The target is the nucleoside diphosphate kinase regulator from Cystobacterineae.

Target sequence: MTTPNRILVTTENLERLSHLVEKLGNGRYADQVAQLEVELARAEVVPSSELPPDVVTMNSRVLFEVEGTGERRIVTLSWPNEANLDPSRVSVLAPVGIALLGLRPGDVFEYAVPGDHRRRLKVLQVIYQPESESRPTPPQAA

Starting nanobody, numbered sequentially rather than by an antibody scheme: QVQLQESGGGLVQPGGSLRLSCAASGTIIINPAMGWYRQAPGKERELVASILGEDDKKYAESVEGRFTISRDNVKNTLYLQMNSLKPEDTAMYYCRDDDFGSWGQGTQVTVSS

In silico complex, binder last:
């Protein structure tokens, strides 16, 4: 269960996530899709050009901490069909992935796992965000 | 992503015991939320046992007192000790990483006289 704070999602990503929800909503991923839909219903939608650079978005590389253990991990939040590209990727349909979407450093969120267990994560840093890399900057040396 | 491989299934007589193993690799956090699930033919998949951390274990009512979930954090291996097996325990048993939503391929347990 995500905290009551709103999350930020870009217009482009909301559209793609909505198509994903429609495509997978009647299949084996129905429970994950339902959880993602709840989070998207609470999202504040912004244009990609207005997304703050510290917001977790699709294909962000994120440092997070597991509360309780203090363990820190870096993952890339991925579309489901791309999550197998390397070990550091996590699908947006995974509980961790759903929980990370739209958060910022300092945000703590809690989600339920089966057996009435609850898990808490804390976002520490957004290491890479595609939307911030696409904004106009001084020309990059090639 | 987490990769999971189950083993230890087989044919056993009623009252017997089996120990299932699930080796995990890939993106693993310490004390992952994990569980064992089972699906009998024609039935829906059900949670059998789950574990979070060292001491937070839950069991389905039908197996409580007979099954024990445990794990070895050094080997990244999840276990299910199944004692006093009954014919109704016959099913395909699956390991799942509940944080990342990854499933193993399953291992068959058959309890038959």
């Amino acid at each position: 269960m995500t905290t009551p704070n709103r999350i930020l999602v870009t217009t482009e990503n909301l559209e793609r996530l909505s198509h994903l929800v429609e495509k997978l909503g009647n299949g084996r991923y129905a429970d994950q899709v339902a959880q993602l839909e709840v989070e998207l219903a609470r999202a504040e939608v912004v244009p990609s050009s207005e997304l703050p650079p510290d917001v977790v978005t699709m294909n962000s590389r994120v440092l997070f901490e597991v509360e309780g253990t203090g363990e820190r991990r870096i993952v890339t939040l991925s579309w489901p069909n791309e999550a197998n590209l390397d070990p550091s990727r996590v699908s947006v349909l995974a509980p961790v992935g759903i929980a990370l979407l739209g958060l910022r450093p300092g945000d703590v969120f809690e989600y339920a796992v089966p057996g009435d267990h609850r898990r808490r994560l804390k976002v520490l840093q957004v290491i890479y965000q595609p939307e911030s890399e696409s904004r106009p900057t001084p020309p990059q040396a090639a | 992503q987490v990769q999971l491989q189950e083993s230890g299934g087989g044919l056993v007589q009623p009252g017997g015991s089996l120990r299932l193993s699930c080796a995990a690799s890939g993106t693993i956090i310490i004390n992952p939320a994990m569980g064992w699930y089972r699906q009998a033919p024609g039935k829906e998949r059900e949670l059998v046992a789950s574990i979070l951390g060292e001491d937070d274990k839950k069991y389905a009512e039908s197996v409580e007192g007979r099954f024990t979930i445990s794990r070895d954090n050094v080997k990244n291996t999840l276990y299910l000790q199944m004692n006093s097996l009954k014919p109704e325990d016959t099913a395909m048993y699956y390991c799942r990483d509940d944080d990342f939503g990854s499933w193993g391929q399953g291992t068959q347990v058959t309890v038959s006289s």

All structures and binding effects described here are computed predictions, and none has been measured.

The first mutant carries G101T, in the nanobody's CDR3, where the glycine only grazes target A94 and P95. It scores below the starting design, which remains the parent sequence. The mutant cannot be placed on the target with confidence, so there are no new contacts to interpret. Possibly threonine, which branches right beside the backbone, is awkward in a spot that suits glycine.

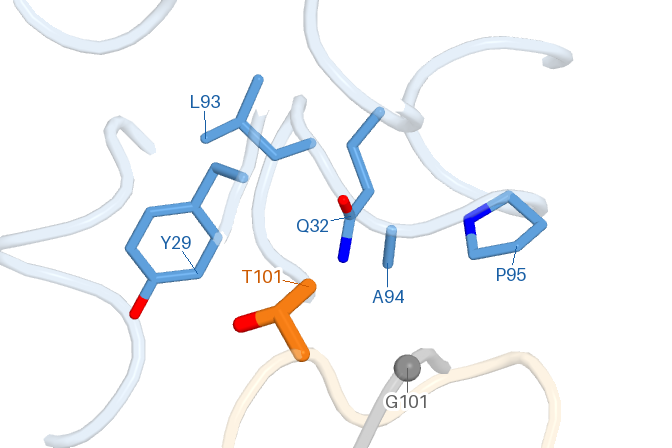
G101T is laid onto the parent's pose near target Y29, Q32, L93, A94 and P95, with the old side chain in gray, the new one in orange and target residues in blue. In every panel, a dashed line is a polar contact in that particular model; the text follows the consensus of the predictions, so the two can differ.

I30S changes a CDR1 isoleucine that rests against target E71 and hydrogen-bonds to it through the backbone. This mutant scores above the parent sequence and takes its place. The serine keeps the backbone bond and adds a hydrogen bond of its own to E71. A small hydroxyl group is probably a better neighbor for that carboxylate than a hydrocarbon side chain is.

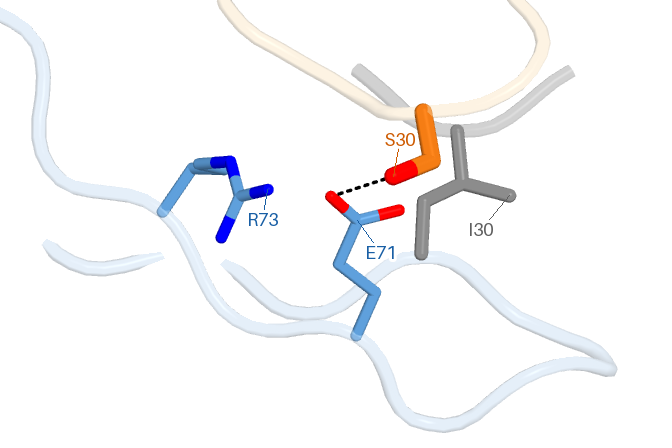
I30S is shown with target E71 and R73.

P32Q replaces a CDR1 proline that makes only glancing contact with target R119. The mutant scores below the parent sequence, and the proline stays. No reliable binding arrangement emerges for the glutamine version. Since proline contributes so little direct contact, its value may lie in restricting the shape of the loop.

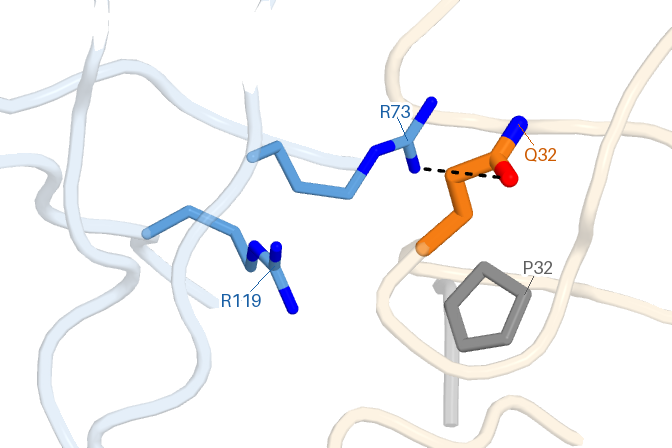
P32Q is shown with target R73 and R119.

I28L and I29L come together in CDR1. In the parent sequence, I28 lies against target R73 and forms a backbone hydrogen bond to it, while I29 touches target E71 and R73. The double mutant scores far above the parent and becomes the new parent sequence.

L28 keeps the backbone bond but no longer leans on R73, and L29 now sits against target V66 and R73. Next door, binder T27 gains both a backbone hydrogen bond and close contact with R73. Farther away, binder S50 trades its hydrogen bond to target H117 for contact with target P114. Leucine branches one carbon farther from the backbone than isoleucine, which may let this stretch settle better along the target strand bearing R73. How the gain divides between the two mutations is unknown.

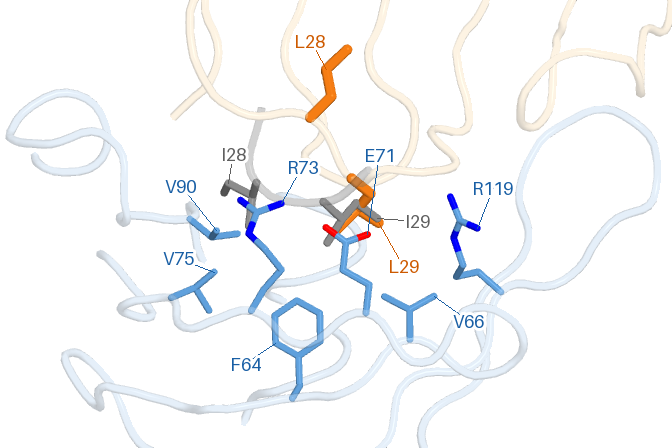
I28L and I29L are shown among target F64, V66, E71, R73, V75, V90 and R119.

The next mutant pairs K58D in CDR2 with G101N in CDR3. The lysine lies against target G115, and the glycine brushes target A94 and P95. It scores about level with the parent sequence, and neither mutation is kept. D58 still touches G115, and N101 makes firmer contact with A94. Unless the two effects cancel, the charge at binder position 58 matters little and position 101 has room for some side chains.

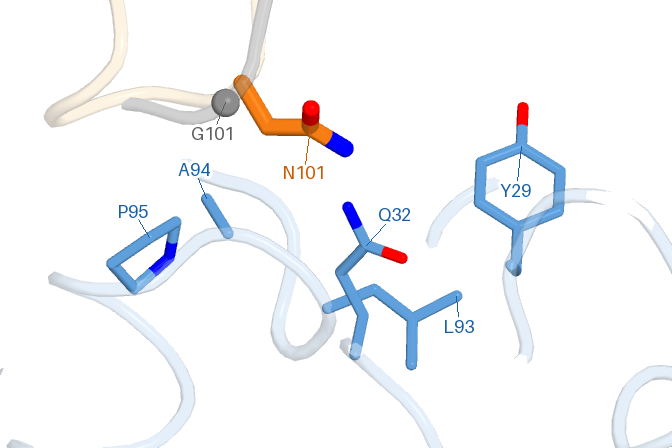
G101N is shown with target Y29, Q32, L93, A94 and P95.

L28D puts an acid in place of the CDR1 leucine whose backbone hydrogen-bonds to target R73. The result scores far below the parent sequence and is dropped. An aspartate near an arginine might suggest a salt bridge, but the prediction yields no trustworthy complex. The leucine may help hold CDR1 in shape through hydrophobic packing, which a short, charged side chain could not supply.

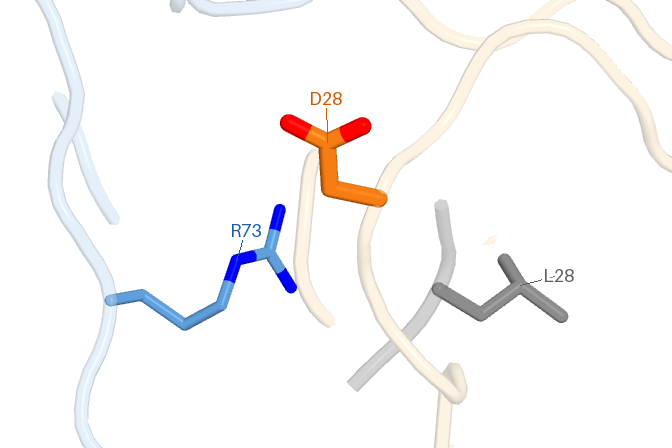
L28D is laid onto the parent's pose beside target R73.

L29F enlarges the CDR1 residue that sits against target V66 and R73. Mutant and parent score about the same, so the leucine is retained. The phenylalanine keeps those partners and also reaches target F64, E71 and R119, while binder T27 stops resting against R73. The site evidently has room for an aromatic ring, but the wider contact brings no predicted benefit, perhaps because leucine already covers the hydrophobic surface that matters.

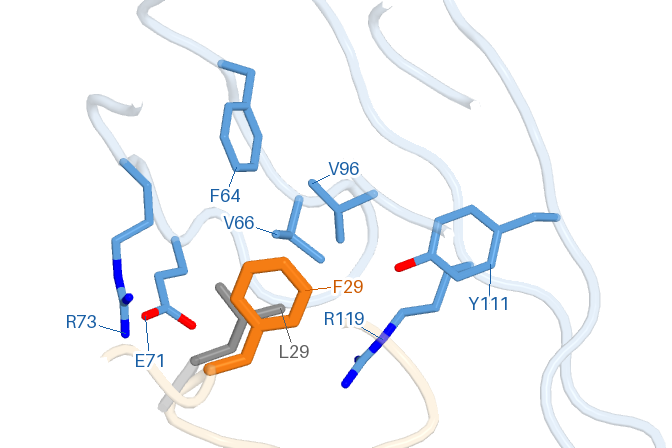
L29F is shown among target F64, V66, E71, R73, V96, Y111 and R119.

L29F appears again, now with D98E in CDR3. In the parent sequence, L29 touches target V66 and R73, and D98 touches target P114. This pair scores on a par with the parent and is not carried forward.

F29 spreads over target F64, V66, E71, R73, R119 and L121, and E98 stays against P114. Binder L28 gains contact with target V96, and binder D99 fits more closely against target Y111 and R119. In exchange, binder T27 loses its hydrogen bond and packing with R73, and binder F100 loses contact with V96. These gains and losses may simply offset one another.

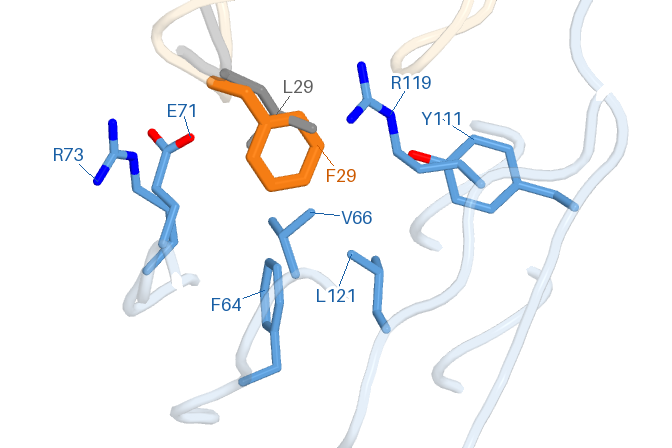
L29F is shown with target F64, V66, E71, R73, Y111, R119 and L121.

D55S removes a negative charge from CDR2, at a residue with no consistent target contact. The mutant scores neither clearly above nor clearly below the parent sequence, which stays as it is. The serine finds no lasting partner either, as expected for a position outside the interface.

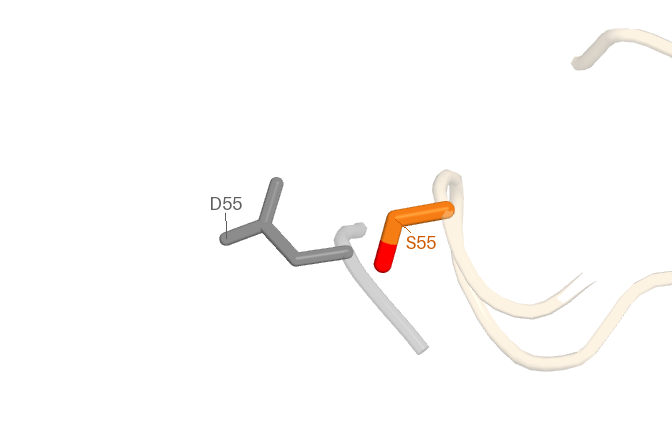
D55S is shown with no target residue near enough to draw.

D99E lengthens a CDR3 acid by one methylene group. The aspartate forms a backbone-to-backbone hydrogen bond with target V96, a hydrogen bond to target Y111 and a salt bridge with target R119. The glutamate version scores far below the parent sequence and is discarded.

E99 nevertheless keeps all of those bonds and presses against Y111 and R119. Elsewhere, binder L29 reaches target F64, binder K58 hydrogen-bonds to the backbone of target G115, and binder T27 loses its packing with target R73. These contacts do not explain so large a drop. One possibility is that the longer side chain can reach the same partners only under strain.

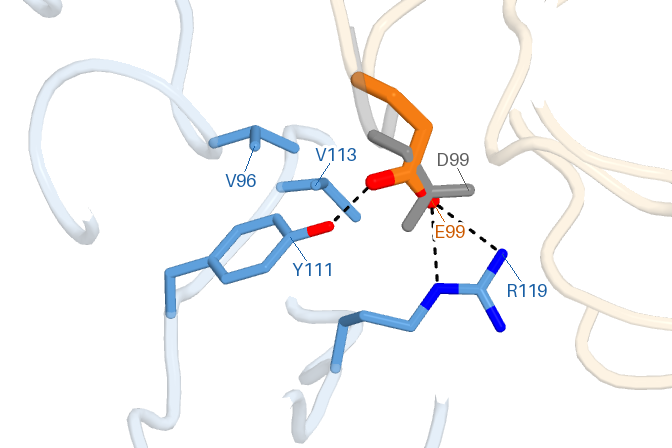
D99E is shown with target V96, Y111, V113 and R119.

L29R is combined with G101V, replacing the CDR1 leucine that lies on target V66 and R73 and the CDR3 glycine that skims target A94 and P95. Together they score far below the parent sequence, and both are left behind.

R29 brings its positive charge close to that of R73, and binder T27 and L28 both lose their backbone bonds to that arginine. V101 meets target Q32 and P95, and new contacts form between binder Q3 and target L85, binder L52 and target R119, and binder D56 and target H117. Charge repulsion that loosens CDR1 is a plausible cause. Valine, however, branches next to the backbone as threonine does, so G101V may share the blame.

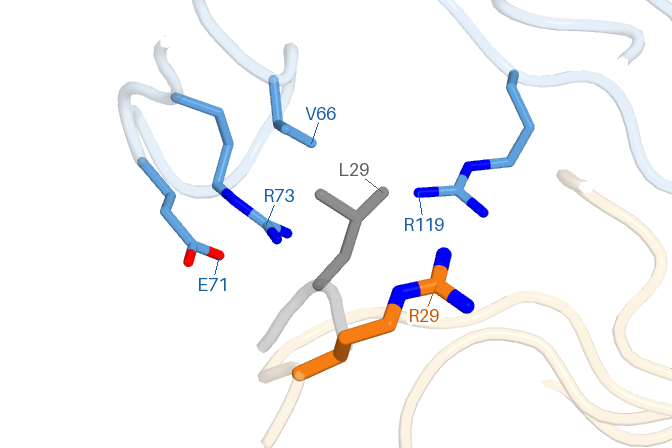
L29R is shown with target V66, E71, R73 and R119.

Another mutant joins S50W in CDR2 to F100H in CDR3. The serine touches target P114, and the phenylalanine lies across target V90 and V96. It scores below the parent sequence and is not adopted.

W50 covers target V113, P114, G115 and H117, whereas H100 holds on to V90 alone. Binder T27 and L29 no longer rest against target R73, and binder Q1 loses a backbone bond with target D86, although T27 picks up target S88 and binder D99 draws closer to target Y111. The more polar histidine probably suits the valines less well, but the bulky tryptophan could also be shifting the nanobody, and the two effects cannot be separated.

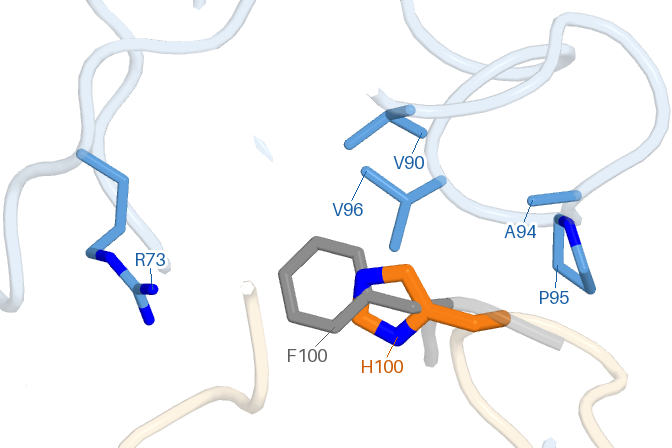
F100H is shown with target R73, V90, A94, P95 and V96.

L52N and D99P alter the CDR2 leucine that sits against target H117 and the CDR3 aspartate that bonds to target V96, Y111 and R119. This mutant scores far below the parent sequence, which is kept. Its placement on the target is too uncertain to describe. Proline has neither a carboxylate nor a backbone NH, so loss of the aspartate's bonds is a likely cause, though L52N may contribute.

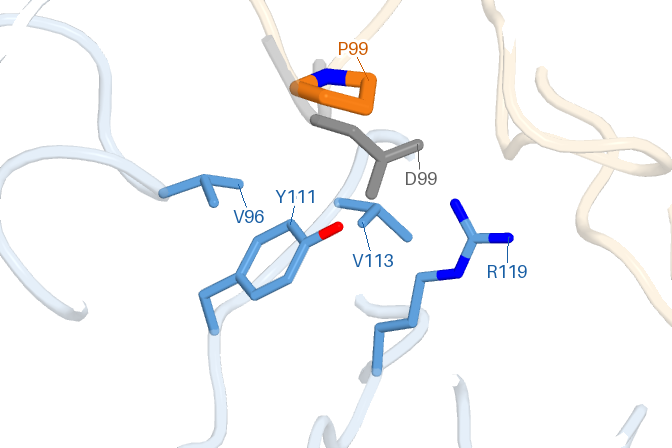
D99P is shown with target V96, Y111, V113 and R119.

L28D is next paired with S30T, both in CDR1. The parent's L28 bonds to target R73 through its backbone, and its S30 bonds to target E71 through both backbone and side chain. The combination scores far below the parent sequence and is set aside. Here too the prediction settles on no dependable complex. L28D alone causes a large drop and could account for this one, so little can be concluded about S30T except that it does not rescue the design.

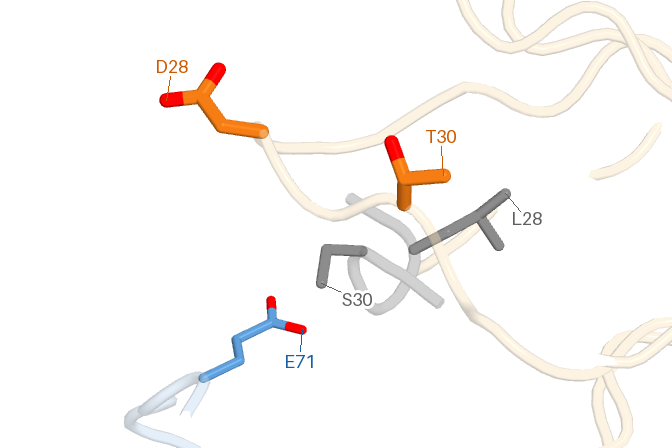
L28D and S30T are laid onto the parent's pose near target E71.

G101A adds a methyl group to the CDR3 glycine at the edge of target A94 and P95. It scores roughly even with the parent sequence, and the glycine stays. The alanine rests against A94, binder L29 and D99 gain packing with target R119, and the nanobody's framework L47 loses contact with target P114. Mutants with alanine or asparagine here hold level, while those with threonine or valine fall. That pattern suggests a dislike of branching near the backbone, although only alanine and threonine are tested alone.

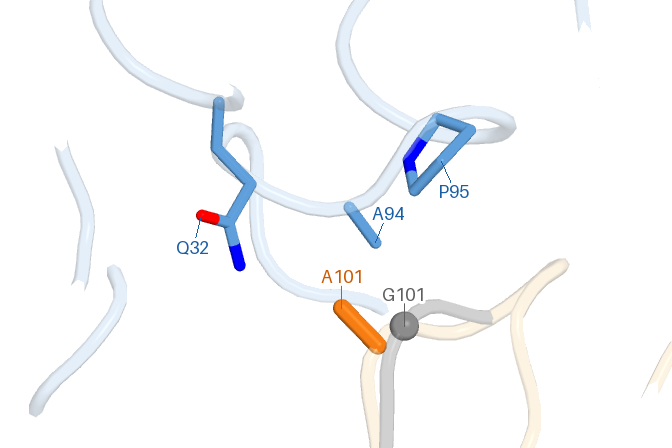
G101A is shown with target Q32, A94 and P95.

D98E, on its own this time, lengthens the CDR3 acid that touches target P114. The mutant scores above the parent sequence and replaces it. E98 remains against P114, and the neighboring binder D99 now nestles against target Y111 as well as hydrogen-bonding to it. A small adjustment of CDR3 may be responsible. The same mutation brings no gain alongside L29F, so its benefit seems to depend on context, possibly on keeping the T27 and F100 contacts that the double mutant loses.

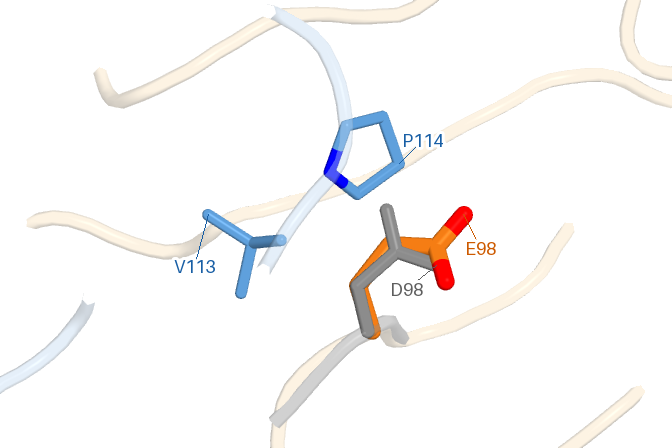
D98E is shown with target V113 and P114.

The best design overall carries I28L, I29L, I30S and D98E. It scores far above the starting nanobody, and its interface is predicted with moderate confidence.

Final sequence: QVQLQESGGGLVQPGGSLRLSCAASGTLLSNPAMGWYRQAPGKERELVASILGEDDKKYAESVEGRFTISRDNVKNTLYLQMNSLKPEDTAMYYCRDEDFGSWGQGTQVTVSS

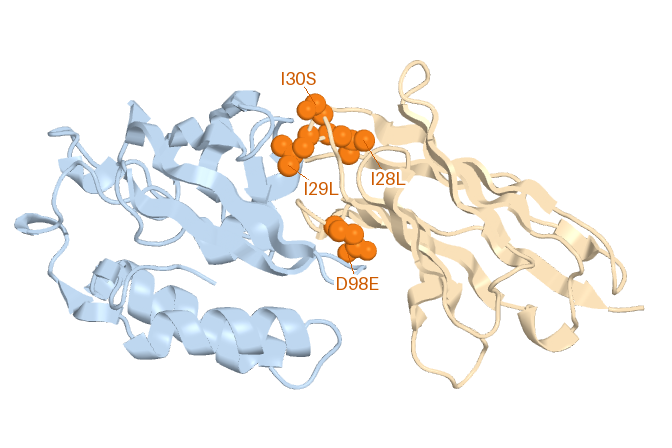
The whole final complex is shown with the target in pale blue, the binder in pale orange and the side chains that differ from the start as orange spheres.

The predictions favor a binder whose CDR1 backbone lies along target E71 and R73, hydrogen-bonding through positions 27, 28 and 30. They prefer the leucine pair at 28 and 29 to the isoleucine pair, with L29 against target V66, and phenylalanine at 29 is tolerated without gain. Serine suits position 30, where it bonds to E71, and proline is preferred to glutamine at 32.

In CDR3, they favor aspartate specifically at 99, facing target V96, Y111 and R119. It is flanked by glutamate at 98, against target P114, and probably needs a hydrophobic ring at 100 to cover target V90 and V96. CDR2 lies against the target's P114, G115 and H117, but none of the mutants tested there improves the design, and binder positions 55 and 58 appear permissive.

The changes to avoid are aspartate at 28 and replacement of D99, even by glutamate. Less certainly, the predictions also disfavor a positive charge at 29, threonine or valine at 101, and S50W combined with F100H. Larger side chains often touch more of this target without improving predicted binding, so added contact alone is a poor reason to keep a mutation.